Substitutions in a nanobody against a ParB/Sulfiredoxin domain-containing protein

The surface covered by this nanobody, on a ParB/Sulfiredoxin domain-containing protein from Cyanobacteriota, comprised strands near both ends of the target chain, a helix and adjoining loops. Valines and prolines formed a nonpolar patch among charged and polar residues. Binding was never measured; all structures and outcomes here are computational predictions.

Target sequence: MDIETVPVKMSDIRIPKRSELNELKIRALENSPNSLSSLLHDKKEPIVLYRGTRPYEICNGRHRIYLAAQQGIKVIPAGFN

Starting nanobody sequence: QVQLVESGGALVQPGGSLRLSCAASGFTSDAYMMRWYRQAPGKEREWVAYIIAASDLTSYEDSVKGRFTISRDDARNTVYLQMNSLKPEDTAVYYCAKIELGDGNRVIRSWGQGTQVTVSS

Residues are numbered sequentially along each chain. The binder's CDR1 lay along target residues Glu4 to Lys9, its CDR2 met target His41 and Val75 to Pro77, and its CDR3 reached target Glu4, Val6, Tyr56 and Phe80. Each variant was made from, and compared with, the best design so far, called the template.

A53P/N105G was predicted to strengthen binding greatly and became the template. Binder position 53 made no lasting contact as either residue. Gly105 gave up the asparagine's hydrogen bond and packing with target Tyr56, while binder Leu101 gained target Val8 and the Gly102 backbone bonded to target Arg54. Binder Asp30 lost its salt bridge to target Lys9. Glycine may have let CDR3 settle, or proline may have stiffened CDR2.

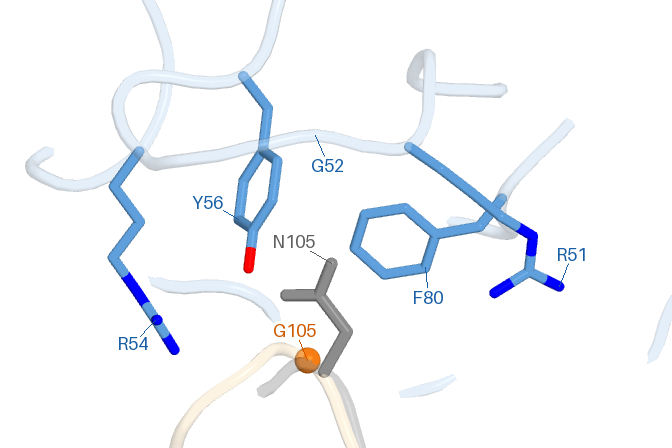
N105G near target Arg54, Tyr56 and Phe80, with the old side chain gray, the new residue orange and the target blue. Only one of the repeated predictions is pictured each time, with dashes for its possible hydrogen bonds; the text goes by what most predictions agree on, which may be fewer bonds.

With L57Y/L101A, binding was expected to decrease. Binder Leu101 had rested against target Val8, Tyr56 and Phe80, a hydrophobic group that alanine was probably too short to cover. Binder Tyr57 kept target His41 but lost Ser37. The whole nanobody also shifted, making the cause hard to assign.

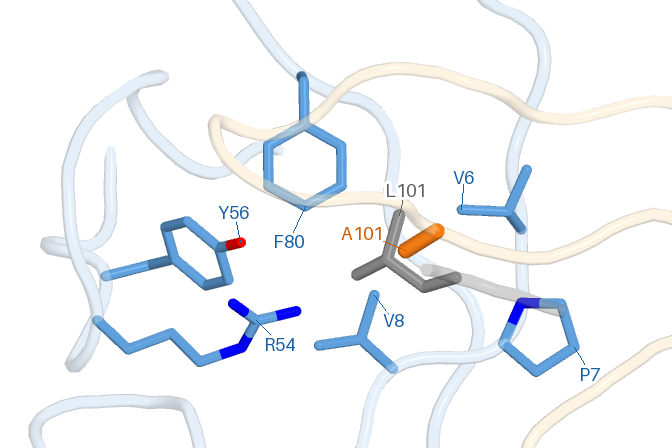
L101A beside target Val8, Tyr56 and Phe80.

The R35Q/R109Q variant was predicted to bind far less avidly than the template, and it could not be placed reliably on the target. Binder Arg35 had lain against target Glu4 and bonded to the Thr5 backbone, while binder Arg109 formed a salt bridge with that same glutamate. Neutral glutamines presumably could not replace this charge pairing.

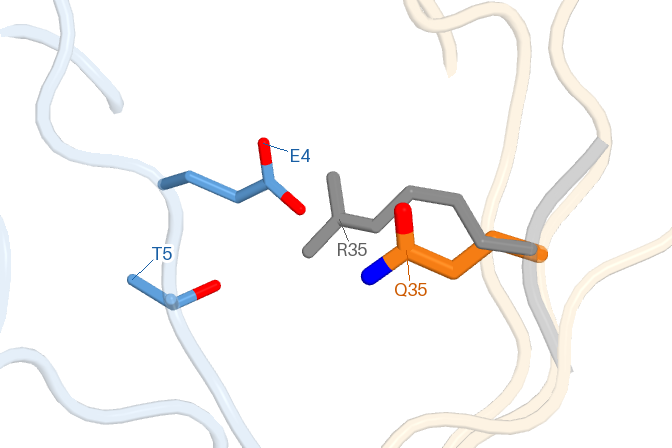
R35Q near target Glu4 and Thr5, with the variant laid onto the template's pose.

M33V/L57S sharply weakened predicted binding and left no dependable pose. Binder Met33 had covered target Val6 and Pro7, and binder Leu57 had met Ser37 and His41 on the target helix. Both replacements were shorter, so a loss of nonpolar contact at either site could have been responsible.

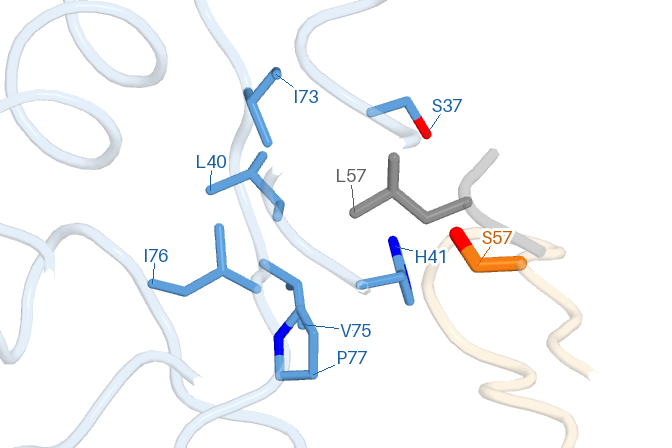
L57S near target Ser37, Leu40 and His41.

For E100F/G104E, binding was expected to stay about level, and the template was kept. Binder position 100 only grazed target Pro7 as either glutamate or phenylalanine, and position 104 lost just a glancing contact with target Arg54. Large chemical changes apparently mattered little where contact was so slight.

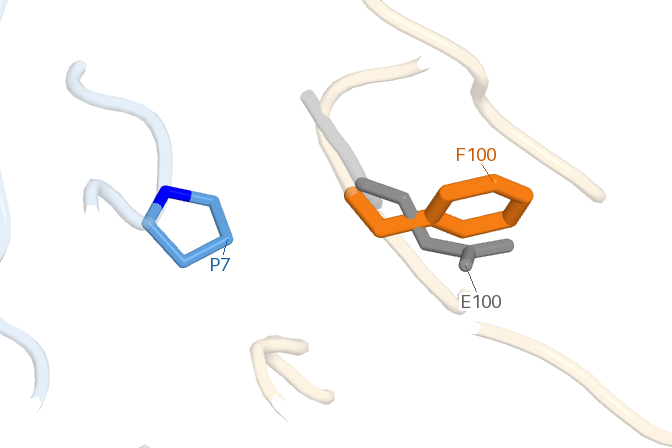
E100F beside target Pro7.

The M33H/T58S variant was modelled as binding much less avidly than the template, with no trustworthy placement. Histidine, being rigid and polar, may have fitted target Val6 and Pro7 less well than flexible methionine. Binder Thr58 had bonded to target His41 through its backbone, which serine could in principle also do, but the two effects were not separated.

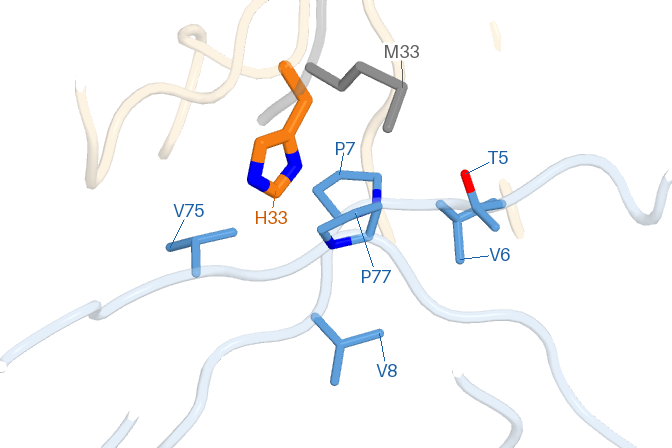
M33H near target Val6, Pro7 and Pro77, with the variant laid onto the template's pose.

S55N/D103R weakened computed binding. Binder Asn55 kept serine's hydrogen bond to the target Val75 backbone, added one to the Lys74 backbone and touched Ile73, so the extra contacts did not explain the result. Binder position 103 had no steady partner before or after, but a positive charge there might have repelled target Arg54, whose bond to binder Gly102 disappeared.

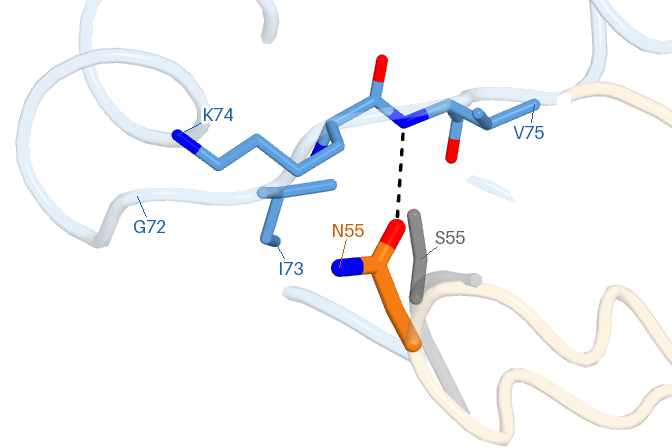
S55N beside target Ile73, Lys74 and Val75.

With M33F/Y50S, binding was expected to fall steeply. Binder Phe33 retained target Val6 and Pro7 and added Thr5 and Pro77. Binder Ser50, however, lost the tyrosine's hydrogen bond to target His41 and its packing against His41 and Pro77. The bond from binder Tyr37 to target Glu4 also vanished. Removing one ring may have left a gap, and adding the other may have displaced neighbours.

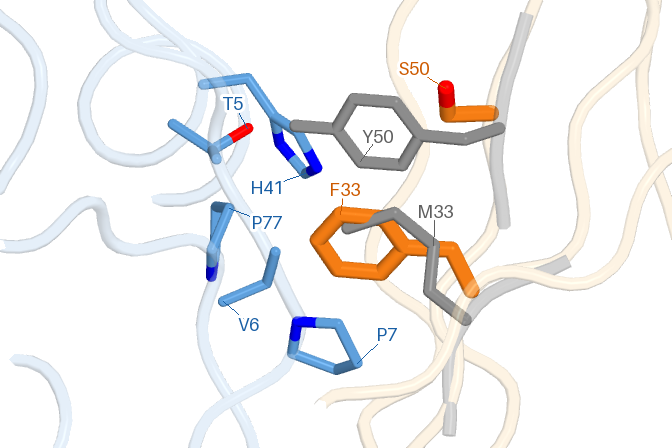
M33F/Y50S with target Val6, Pro7, His41 and Pro77.

The Y50S/I52A variant was predicted to bind far less avidly than the template, and its position was uncertain. Besides losing Tyr50, the binder lost the isoleucine that had spanned target Val75, Ile76 and Pro77. Two small side chains probably left this hydrophobic strand poorly covered.

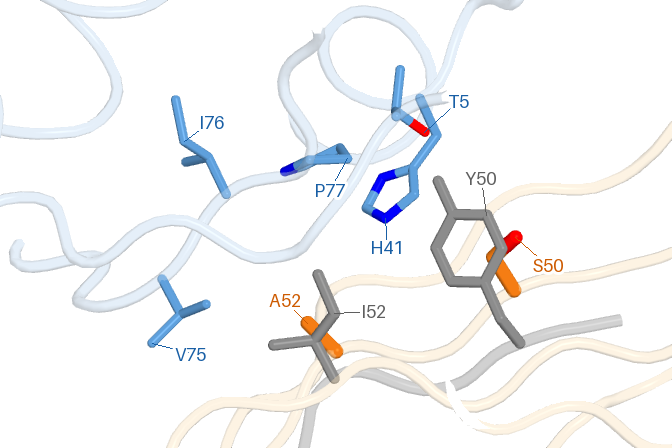
Y50S/I52A near target His41, Val75, Ile76 and Pro77.

I52M/R109F greatly weakened modelled binding. Binder Met52 kept the isoleucine's partners and reached target Pro7, although binder Tyr50 came away from target Pro77. Binder Phe109 scarcely met target Glu4, where arginine had made a salt bridge. The missing charge and the altered CDR2 packing were both plausible causes.

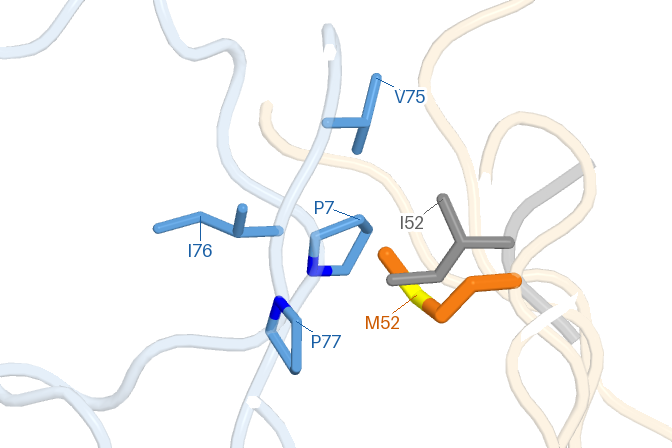
I52M beside target Pro7, Val75, Ile76 and Pro77.

With L57T/L101Y, binding was expected to drop far below that of the template. The nanobody moved, taking its residue 57 off target Ser37 and His41, and its residue 101 from target Val8, Tyr56 and Phe80 to Val48 and Asn60. The two leucines may have suited their original sites better than these more polar replacements.

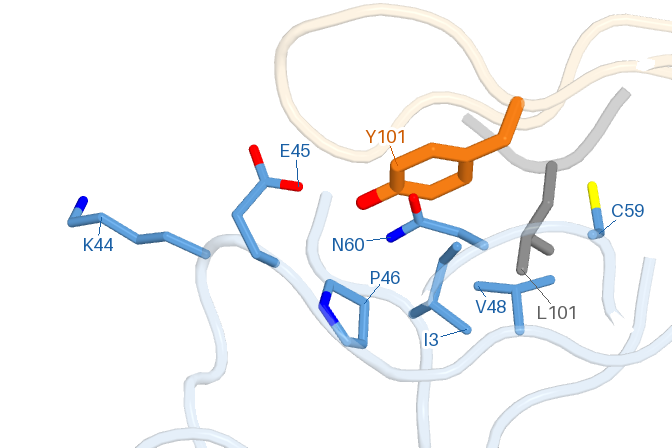
L101Y near target Val48 and Asn60, with the old binder laid onto the new pose.

The A54I/G102A variant was predicted to bind more avidly and became the template. Binder Ala54 had touched only target Val75, whereas isoleucine also reached Lys74, whose long side chain offers nonpolar surface. Binder Ala102 lost glycine's backbone bond to target Arg54. The added packing may have outweighed that loss, though alanine could also have steadied CDR3.

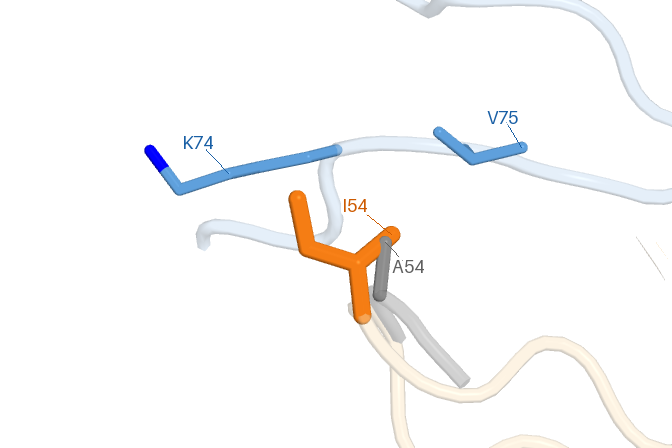
A54I beside target Lys74 and Val75.

S55G/V107T was predicted to weaken binding severely. Glycine removed the binder hydroxyl that had bonded to the target Val75 backbone, and binder Leu57 and Thr58 lost contacts with the target helix. Binder Thr107 still met target Val6, but brought a polar group to a nonpolar contact. Either change could have been costly.

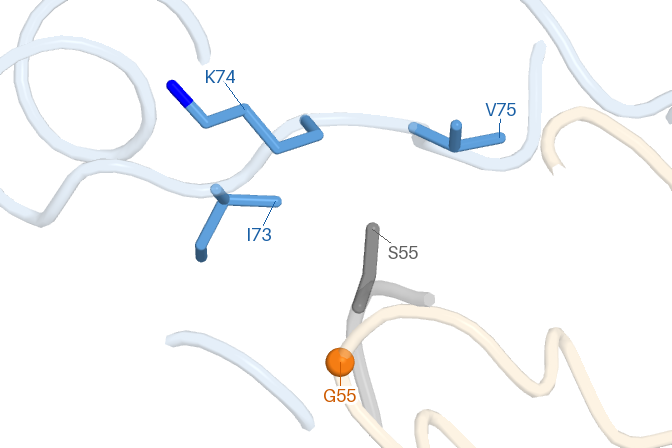
S55G near target Ile73, Lys74 and Val75.

For I54A/S55N, binding was expected to decrease. Restoring binder Ala54 gave up packing against target Lys74, while binder Asn55 again added contacts with target Ile73 and the Lys74 backbone. Binder Tyr50 and Leu57 both lost target His41, suggesting that CDR2 had adjusted at the expense of its hold on the helix.

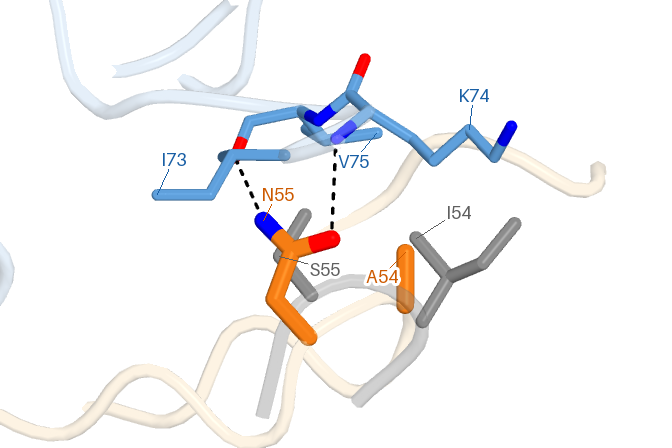
I54A/S55N with target Ile73, Lys74 and Val75.

The I52L/I54Q variant was modelled as binding far less avidly than the template. Binder Leu52 still covered target Val75 to Pro77 and added Pro7, while binder Gln54 kept target Val75 but lost Lys74. These modest differences did not explain so large a drop, though side-chain branching at 52 or polarity at 54 may have mattered.

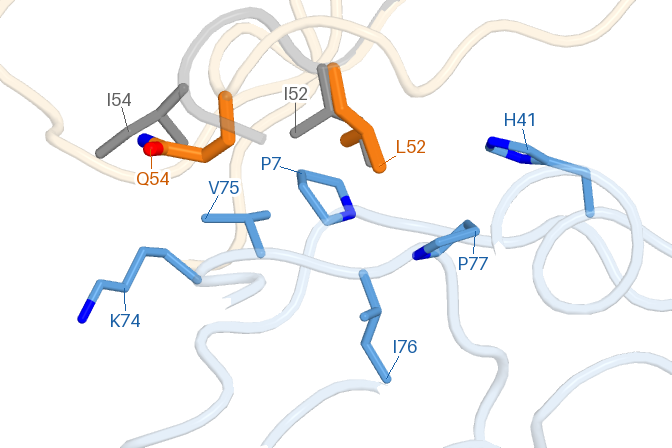
I52L/I54Q near target Pro7, Lys74, Val75 and Pro77.

L101Y/D103Q weakened predicted binding. Binder residue 101 left target Phe80 for Pro7, Val8 and Lys9, and formed hydrogen bonds with target Asp12 and Tyr56. In this template binder Asp103 had a salt bridge to target Arg54, for which glutamine offered only a hydrogen bond. The new polar contacts apparently did not repay what was lost.

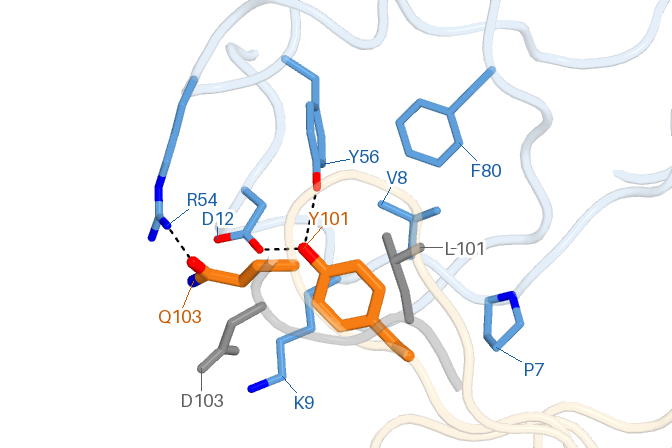
L101Y/D103Q with target Asp12, Arg54, Tyr56 and Phe80.

With S59G/G104D, binding was expected to increase, and both substitutions were carried forward. Binder Gly59 largely gave up serine's contact with target His41. Binder residue 104, previously without a steady partner, now brushed target Arg54, and the binder's Ala102 backbone bonded to that arginine. A negative charge nearby may have helped, but the contacts offered no clear account of glycine's role.

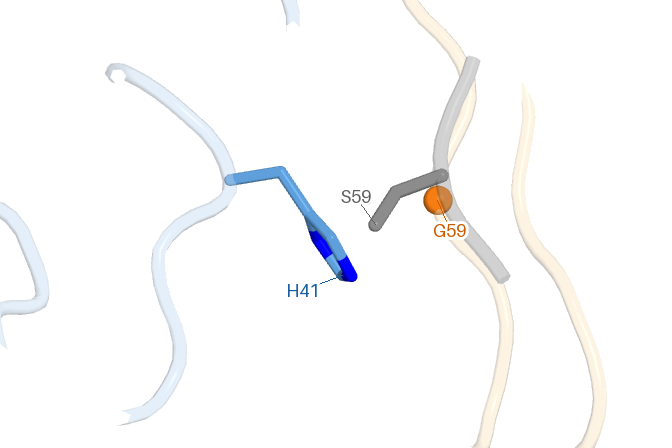
S59G beside target His41.

The I52F/L101F variant was predicted to bind much less avidly than the template and had no reliable pose. Binder Ile52 had fitted against target Val75 to Pro77, and binder Leu101 against target Val8, Tyr56 and Phe80. Phenylalanine preserved hydrophobicity, so its bulk or flat shape was probably unsuitable at one or both sites.

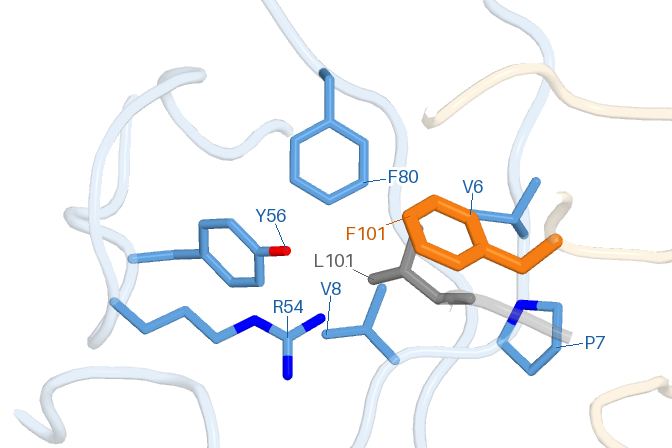
L101F near target Val8, Tyr56 and Phe80.

The best design overall carried A53P/A54I/S59G/G102A/G104D/N105G. It had a confidently modelled interface and was predicted to bind far better than the starting nanobody.

Final sequence: QVQLVESGGALVQPGGSLRLSCAASGFTSDAYMMRWYRQAPGKEREWVAYIIPISDLTGYEDSVKGRFTISRDDARNTVYLQMNSLKPEDTAVYYCAKIELADDGRVIRSWGQGTQVTVSS

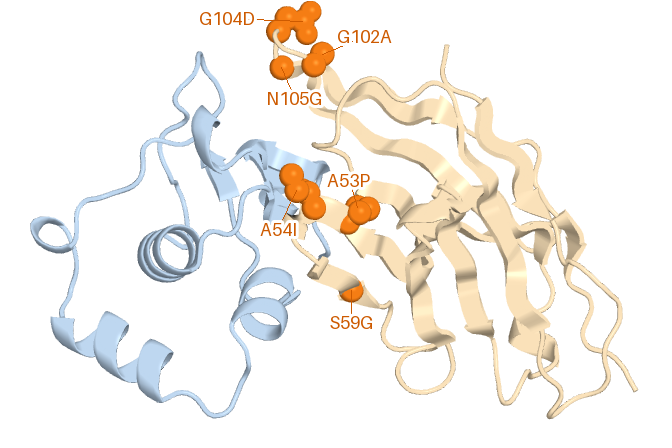
The final complex, with the target pale blue, the binder pale orange and side chains that differ from the start as orange spheres.

The predictions favored a binder that covered the target's nonpolar surface with aliphatic side chains: Met33 on target Val6 and Pro7, Ile52 on target Val75 to Pro77, Ile54 on target Lys74 and Val75, Leu57 on the target helix, and Leu101 among target Val8, Tyr56 and Phe80. They also favored binder Tyr50 against target His41 and Pro77, and the small hydroxyl of binder Ser55 at the target Val75 backbone. The preferred charges were complementary, with binder Arg35 and Arg109 near target Glu4, and binder Asp103 and Asp104 near target Arg54. Binder Pro53, Gly59 and Gly105 accompanied gains despite little or no direct contact.

Because substitutions came in pairs, these individual preferences remain inferences. Taken together, the predictions argued against neutralizing the paired charges, shrinking the hydrophobic side chains or making them polar, and putting aromatic rings at binder positions 33, 52, 57 or 101. They favored shape and charge matched to each patch over simply adding contacts.